Substitutions in a minibinder against a VOC domain-containing protein

An acidic protein surface poses an awkward chemical problem. Its carboxylates invite salt bridges, but they are already well solvated, and a binder must repay the cost of displacing that water. The site considered here, on a VOC domain-containing protein, added a complication, since aromatic side chains and exposed backbone lay among the acidic groups.

The target sequence was: MADYFTHFSCLLDVGTPENAARALDLYNRLSEAGASEEPPSEGFLLSIQPEHGGTQLWMHDDVTGDPERLIQFVKRCATEFGLSGRWGFQYANTCSKPRLDGFGGGAHVLDLATGETVDWIYTDGWLDQTLSDEGGPL

The starting design, a 70-residue minibinder, was: SKSKYRKLTLRQLKQMFPHMMFQMKKLIRKVEKAKGKKKEKAKKKAMKRMMELISNFLEAVLQYLKDQLQ

Predicted structure:
Amino acid sequence: MADYFTHFSCLLDVGTPENAARALDLYNRLSEAGASEEPPSEGFLLSIQPEHGGTQLWMHDDVTGDPERLIQFVKRCATEFGLSGRWGFQYANTCSKPRLDGFGGGAHVLDLATGETVDWIYTDGWLDQTLSDEGGPL
Amino acid sequence: SKSKYRKLTLRQLKQMFPHMMFQMKKLIRKVEKAKGKKKEKAKKKAMKRMMELISNFLEAVLQYLKDQLQ
């Protein structure tokens, strides 16, 4: 039986140390609320990076991560703290055994002001499209 | 203009599907590994998460269709 994993490590600048503390508090509340059914910690771990003025959140997996949970949390922070600009991260997919479907990765970029996806790439999808010569983005 | 950034294209939507399938395989494996009375709790948790993944994908598809119809 093969196990599947998703890994990432990324930063989000929330502008102020006060916002970073608020983000951590939100994360901890979500983690506590889901302790018996679906804790946010299944999706990623979060800490405040002290070296950059205390405004940056380090968000990474623990054994495996959930890109959708990470994206949803970043969108929530962007709305609550009025963040703007672009944010993105990349992730890797792996498997405990050599399998045809056990490898991959992607990257996702958000517009923080609107919460909309600017671009999303998944290597499997990019590879399939590029090999099939389906033409341009139209 | 409230859209300075690209909307999702059909190409990008196609890339979301294999991503979603990989995440679902992870959830299925978690249920398969759960034992005894923890297995029923794991099933409920996995089902809820799968529904969230599907809902997110359908929302992206709906947004694409709305854009195409305007």
């Amino acid at each position: 039986m093969a196990d599947y994993f998703t890994h990432f490590s990324c930063l989000l600048d929330v502008g102020t140390p006060e916002n970073a503390a608020r983000a951590l508090d939100l994360y901890n509340r979500l983690s506590e609320a889901g302790a018996s059914e679906e804790p946010p910690s299944e999706g990623f771990l979060l800490s405040i990076q002290p070296e950059h003025g205390g405004t940056q959140l380090w968000m990474h997996d623990d054994v495996t991560g959930d890109p959708e949970r990470l994206i949803q949390f970043v969108k929530r922070c962007a709305t609550e703290f009025g963040l703007s600009g672009r944010w993105g991260f990349q992730y890797a997919n792996t498997c405990s055994k050599p399998r045809l479907d056990g490898f991959g990765g992607g990257a996702h970029v958000l517009d923080l002001a609107t919460g909309e996806t600017v671009d999303w790439i998944y290597t499997d999808g990019w590879l399939d499209q590029t090999l099939s010569d389906e033409g341009g983005p139209l | 203009s409230k859209s300075k950034y690209r909307k999702l294209t059909l190409r990008q939507l196609k890339q979301m599907f294999p991503h979603m399938m990989f995440q679902m395989k992870k959830l299925i494996r978690k249920v398969e590994k759960a034992k005894g009375k923890k297995k029923e709790k794991a099933k409920k948790k996995a089902m809820k998460r799968m529904m969230e993944l599907i809902s997110n994908f359908l929302e992206a598809v709906l947004q694409y269709l709305k854009d195409q119809l305007q």

This binder consisted of an N-terminal loop and two helices. The loop lay along a target strand near Glu116 and Thr117. The first helix crossed target Trp120, Tyr122 and Tyr91 towards the target's N-terminus, while the second faced target Glu38, Glu42 and Asp66.

All structures were computed, and the changes in binding express how a predictive model rated each variant's interface, with nothing measured. Substitutions always refer to the binder, and each variant was compared with the parent sequence, meaning the best design up to that point.

In the first variant, p.Gln12Ile replaced a first-helix glutamine that hydrogen-bonded to target Asp119. It was predicted to stabilize the complex greatly and became the parent sequence. Ile12 only grazed target Val118, Asp119 and Trp120, but binder Arg11 gave up a hydrogen bond to target Gln129 and formed a salt bridge with Asp119, while binder Gln15 settled against target Trp120. The nonpolar side chain may have suited the strand while freeing the aspartate for a charged partner.

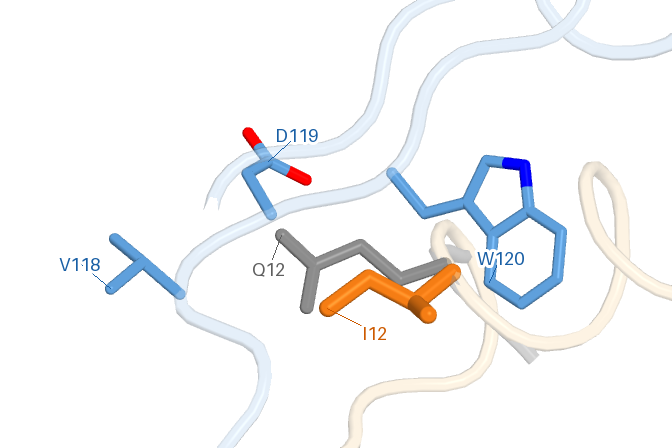
The p.Gln12Ile substitution, with the old side chain in gray, the new one in orange and target Val118, Asp119 and Trp120 in blue. The close-ups each come from a single predicted structure, whose polar contacts are dashed; the text counts only contacts that most of the models share.

The substitution p.Lys2Ser shortened a loop residue that had no steady contact with the target. Expected affinity was essentially unchanged, and the parent sequence was retained. Serine found no partner either, as might be anticipated near a free chain end.

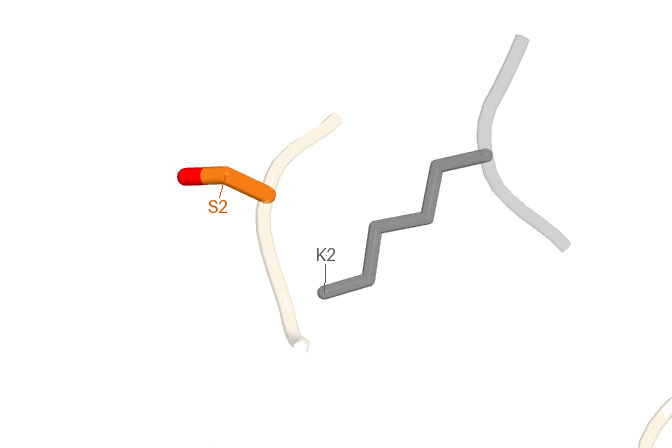
The p.Lys2Ser substitution, with the old binder overlaid on the new pose and no target residue close enough to draw.

Further along the loop, p.Lys7Trp replaced a lysine that likewise lacked a lasting contact in the parent sequence. This variant was predicted to destabilize the complex and was set aside. Tryptophan made no steady contact, so the interface offered no direct explanation, although removing positive charge near an acidic surface may have contributed.

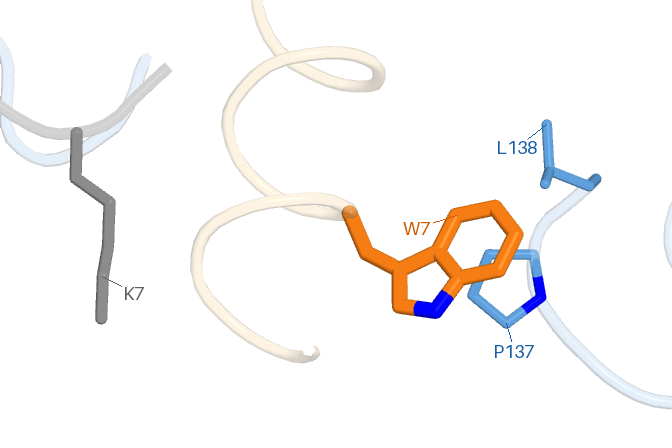
The p.Lys7Trp substitution near target Pro137 and Leu138, with the old binder overlaid on the new pose.

With p.Lys2Leu, the unengaged lysine near the N-terminus gave way to a hydrophobic residue. No appreciable change in stability was predicted, and lysine stayed. Leucine, like serine, remained free of the target.

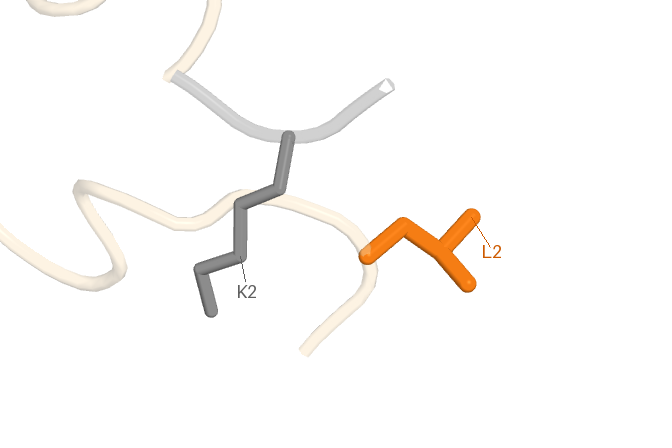
The p.Lys2Leu substitution, with the old binder overlaid on the new pose and no target residue within drawing range.

In the second helix, p.Leu53Met altered a leucine that rested against target Glu68. Affinity was expected to remain about the same, so the change was not adopted. Methionine made only glancing contact with the glutamate, and a flexible chain of similar size apparently offered no advantage.

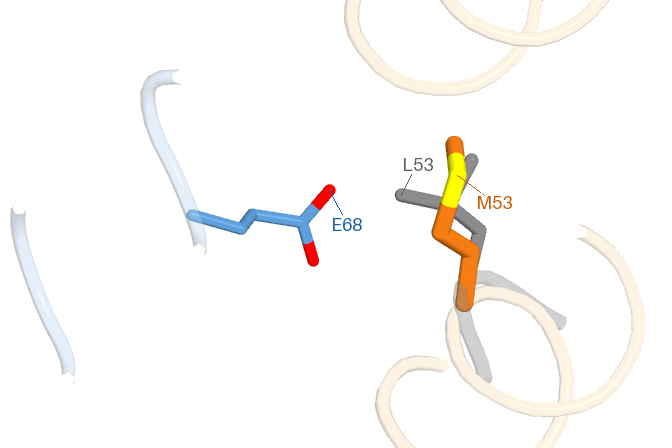
The p.Leu53Met substitution beside target Glu68.

The substitution p.Lys25Arg concerned a first-helix lysine that lay against target Tyr4 and Asp101, bonding to both the carboxylate and the backbone of the latter. Its predicted effect was negligible, and the parent sequence stood. Arginine reproduced these interactions, suggesting that either long cation could serve.

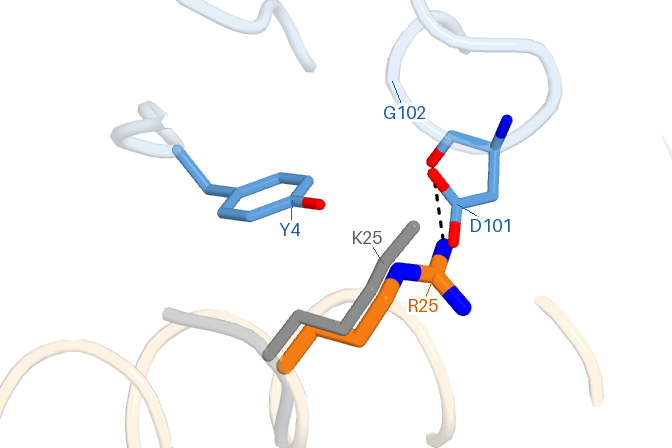
The p.Lys25Arg substitution with target Tyr4, Asp101 and Gly102.

Later in the same helix, p.Lys30Thr replaced a lysine that only brushed target Thr64. The variant was expected to reduce affinity sharply and was discarded. It could not be placed on the target with confidence, so no new contacts could be assigned. The old contact seemed too slight to explain this; lost charge and the poor helix propensity of β-branched threonine were possible causes.

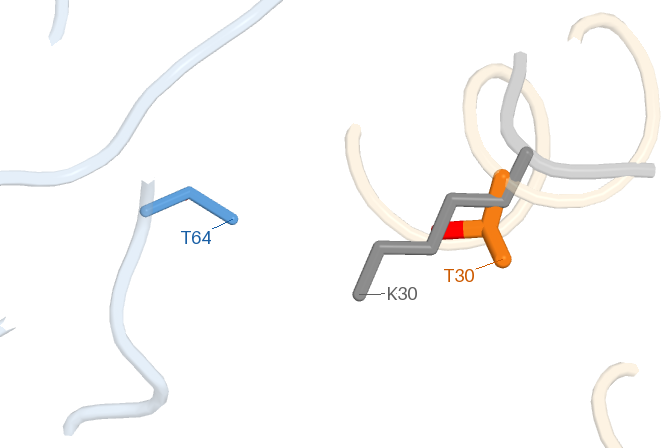
The p.Lys30Thr substitution near target Thr64, with the variant overlaid on the earlier design's pose.

Next, p.Leu53Phe put an aromatic ring in place of the leucine touching target Glu68. Phenylalanine was predicted to stabilize the complex and was carried forward. It too leaned on Glu68, while binder Lys41 and Lys45 gained contact with target Glu38 and Pro39, respectively. A broad, rigid ring may have seated the second helix better than leucine or methionine did.

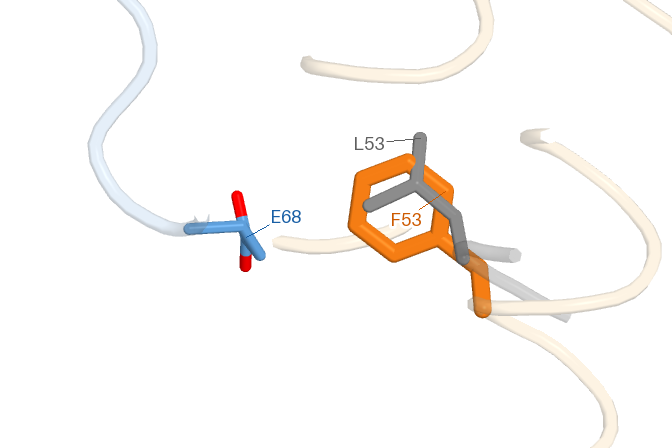
The p.Leu53Phe substitution beside target Glu68.

The variant p.Pro18Gly removed a first-helix proline that lay against target Tyr122 and Asp124. Predicted stability scarcely moved, and the parent sequence kept its proline. Glycine retained only a faint contact with Tyr122, implying that the proline's packing was dispensable.

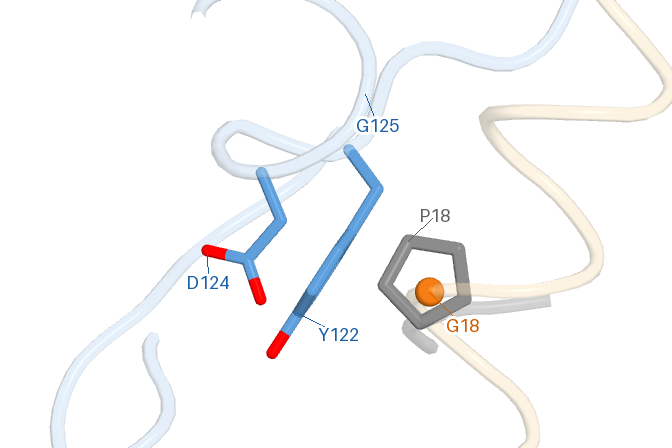
The p.Pro18Gly substitution with target Tyr122, Asp124 and Gly125.

In p.Lys26Gln, a neutral amide replaced a well-connected lysine of the first helix. That lysine touched target Tyr4, hydrogen-bonded to Thr6 and the Gly65 backbone, and formed a salt bridge with Glu42. The substitution was expected to reduce affinity and was rejected. Glutamine packed against target Tyr4 and Phe5 and bonded to Thr6 and Thr64, but the links to Glu42 and Gly65 disappeared, as did the contacts recently gained by the second helix. Neutral hydrogen bonds probably could not replace a charge in this acidic region.

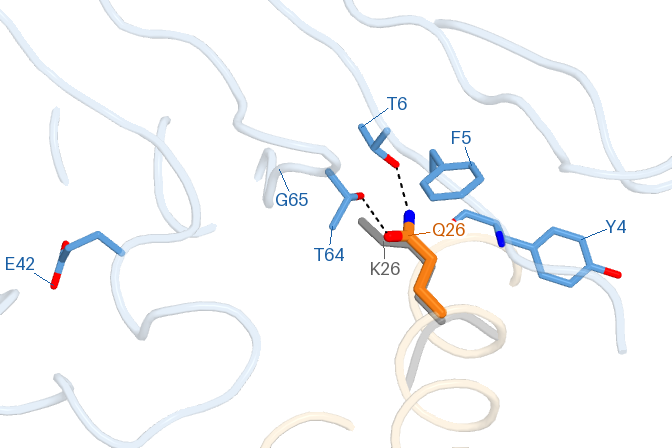
The p.Lys26Gln substitution among target Tyr4, Phe5, Thr6, Glu42, Thr64 and Gly65.

The substitution p.Lys14Ser trimmed a first-helix lysine that just reached target Gly125. It left expected affinity much as before and was not kept. Serine skimmed target Gly125 and Gln129, consistent with a peripheral position.

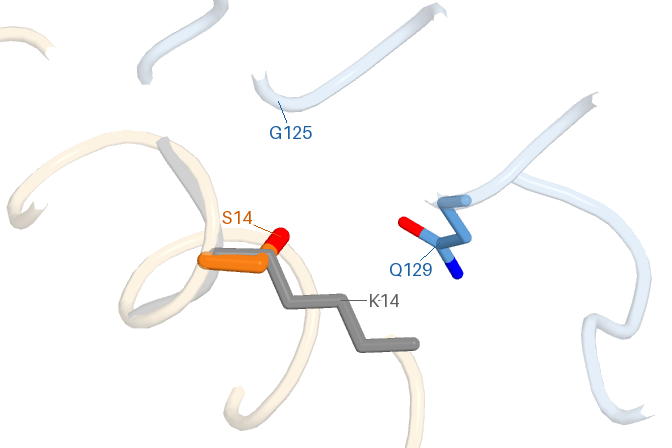
The p.Lys14Ser substitution near target Gly125 and Gln129.

With p.Pro18Lys, a long cation replaced the proline resting on target Tyr122 and Asp124. A large destabilization of the complex was predicted, and the variant was dropped. Yet lysine kept contact with Tyr122 and formed salt bridges with target Asp124 and Asp128, so the contacts did not account for the outcome. Since glycine was tolerated, the cost of accommodating and desolvating lysine seemed a likelier cause than the loss of proline.

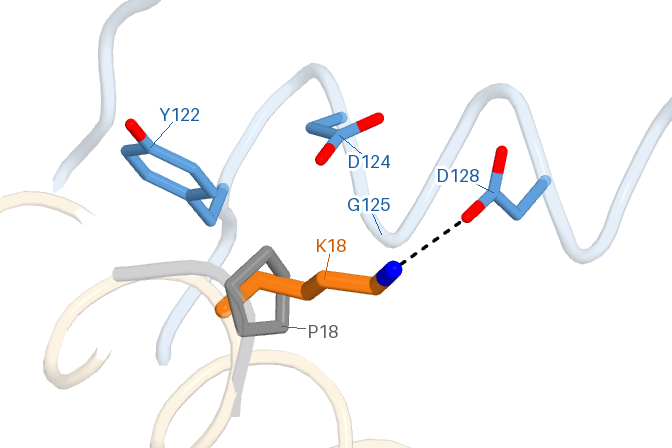
The p.Pro18Lys substitution with target Tyr122, Asp124, Gly125 and Asp128.

The variant p.Phe53Tyr added a hydroxyl to the ring that lay on target Glu68. It was predicted neither to stabilize nor to destabilize the complex appreciably, and phenylalanine remained. Tyrosine preserved the packing and added a hydrogen bond to Glu68, which suggested that the ring mattered more than the extra bond.

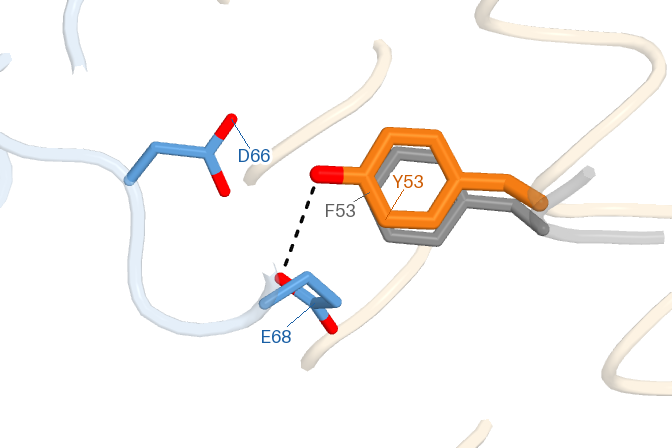
The p.Phe53Tyr substitution beside target Asp66 and Glu68.

In the first helix, p.Gln15Ser shortened a glutamine that touched target Trp120, Ile121 and Gly125 and hydrogen-bonded to the backbone of Tyr122 and Trp126. This change was expected to enhance affinity and entered the parent sequence. Serine bonded to the backbone of target Trp120 and Tyr122 and packed against both, as well as Ile121. Binder Arg11 also reached target Ile121, and binder Arg6 paired backbone to backbone with target Thr117. The short hydroxyl side chain probably let the binder lie closer to the strand.

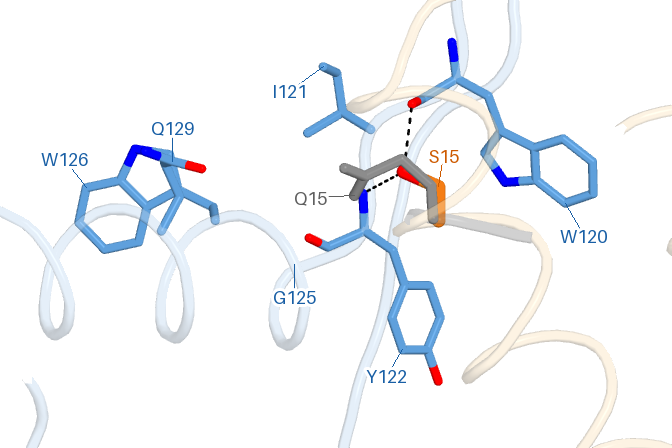
The p.Gln15Ser substitution with target Trp120, Ile121, Tyr122, Gly125, Trp126 and Gln129.

The double variant p.Ile12Gln/p.Phe53Leu restored two starting residues. In the parent sequence, Ile12 packed against target Asp119 and Trp120, and Phe53 against target Glu68. Together, the reversions were predicted to destabilize the complex severely and were not adopted. Gln12 again hydrogen-bonded to Asp119 and Leu53 still touched Glu68, but the binder's loop lost its hold on target Thr117. The result agreed with the earlier single substitutions, although the loss could not be apportioned between the two positions.

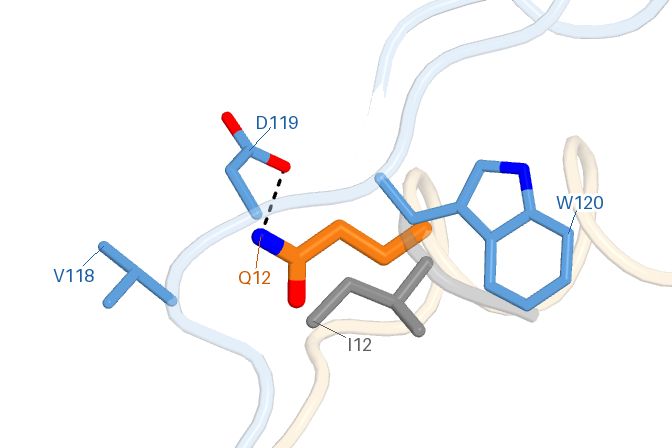
The p.Ile12Gln substitution of the double variant, with target Val118, Asp119 and Trp120.

Another pair, p.Arg6Gln/p.Pro18Gly, altered both the loop and the first helix. Arg6 had formed a salt bridge with target Asp111 and backbone-mediated hydrogen bonds with Glu116 and Thr117, while Pro18 rested on target Tyr122 and Asp124. The combination was expected to enhance affinity, and both substitutions were carried forward. Gln6 hydrogen-bonded to Asp111, kept the backbone pairing with Thr117 and packed against target Val118, whereas Gly18 barely met the proline's former partners. Binder Lys2 also reached the backbone of target Thr114. A closer fit of the loop was plausible, but p.Arg6Gln was never tested alone, and glycine had been neutral only in an earlier parent sequence, so neither could be credited separately.

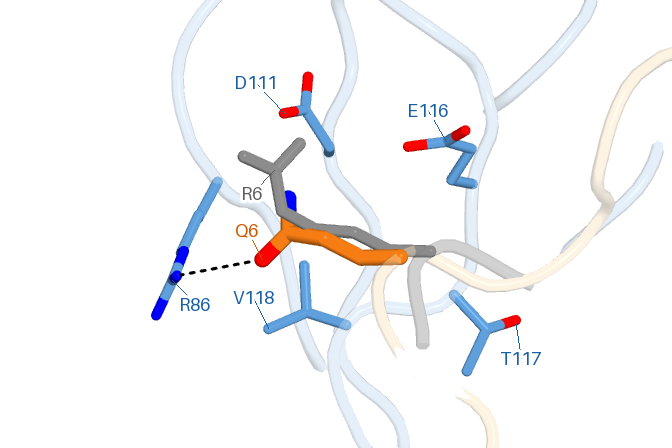
The p.Arg6Gln substitution of the double variant, with target Arg86, Asp111, Glu116, Thr117 and Val118.

The substitution p.Lys14Asn removed a lysine that by then formed a salt bridge with target Asp128 and a hydrogen bond with Gln129. Little difference in stability was predicted, and the parent sequence was unchanged. Asparagine had no steady partner, so those interactions, probably exposed to solvent, appeared to contribute little.

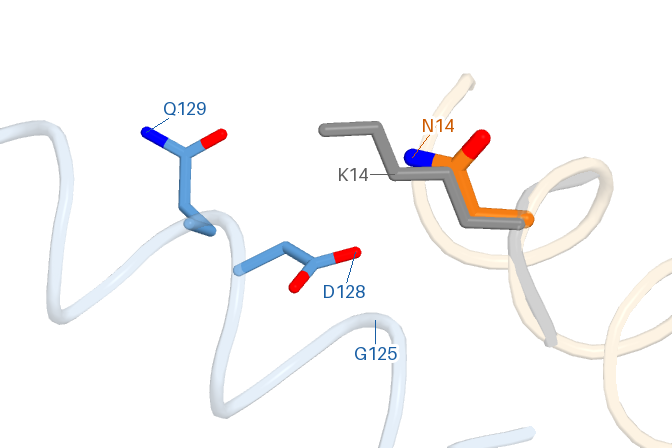
The p.Lys14Asn substitution near target Gly125, Asp128 and Gln129.

The reversion p.Ser15Gln lengthened the residue bonded to the backbone of target Trp120 and Tyr122. Affinity was expected to fall steeply, and serine was retained. Glutamine touched more of the target, including Gly125, but exchanged the backbone bond to Trp120 for one to Trp126. This reinforced the inference that a close fit to the strand outweighed breadth of contact.

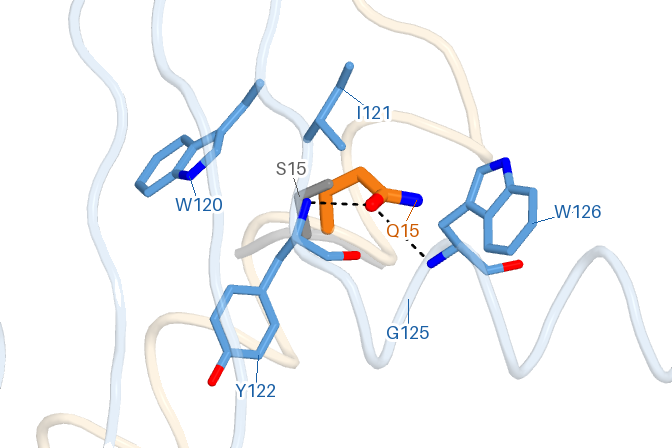
The p.Ser15Gln substitution with target Trp120, Ile121, Tyr122, Gly125 and Trp126.

In p.Lys2Gln, an amide replaced the loop lysine that now hydrogen-bonded to the backbone of target Thr114. The change was predicted to be roughly neutral and was not taken up. Glutamine lost that bond and made no other steady contact, again indicating a tolerant position.

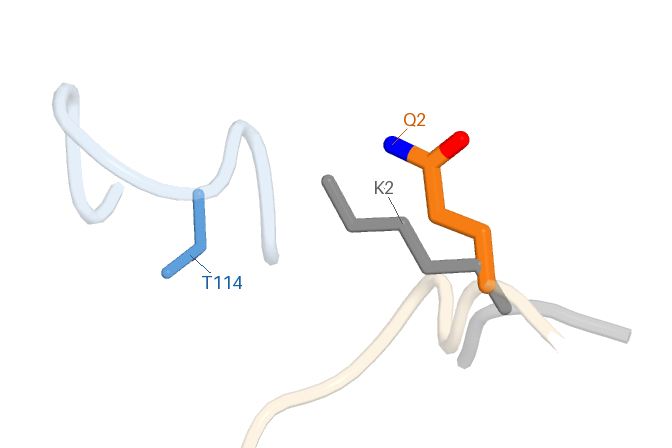
The p.Lys2Gln substitution near target Thr114.

The best design overall was therefore p.Arg6Gln/p.Gln12Ile/p.Gln15Ser/p.Pro18Gly/p.Leu53Phe. Its interface was modelled with confidence, and it was predicted to form a far more stable complex than the starting design.

Its sequence was: SKSKYQKLTLRILKSMFGHMMFQMKKLIRKVEKAKGKKKEKAKKKAMKRMMEFISNFLEAVLQYLKDQLQ

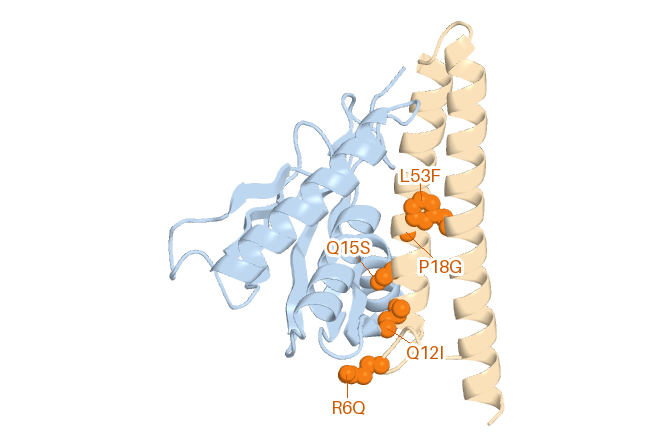
The whole final complex, with the target in pale blue, the binder in pale orange and side chains differing from the start as orange spheres.

Taken together, the predictions favored a close fit along the target strand from Thr117 to Tyr122. This meant nonpolar isoleucine at binder position 12, with binder Arg11 pairing with target Asp119, and a small hydroxyl at position 15 to reach the target backbone. Glutamine at position 6 was favored in combination with glycine at 18, and an aromatic ring at 53 suited target Glu68. Binder Met16, His19 and Phe22 covered the target's aromatic patches in the models, but their importance was not tested.

Positive charge was favored only in particular places. The predictions supported keeping lysine at binder position 26, facing target Glu42, and also at 7 and 30, where the reasons were less clear. Lysine and arginine served equally at 25, while positions 2 and 14 tolerated every replacement tried. The choices to avoid were glutamine at 12, 15 or 26, tryptophan at 7, threonine at 30 and lysine at 18, which was disfavored even though it formed salt bridges with the target.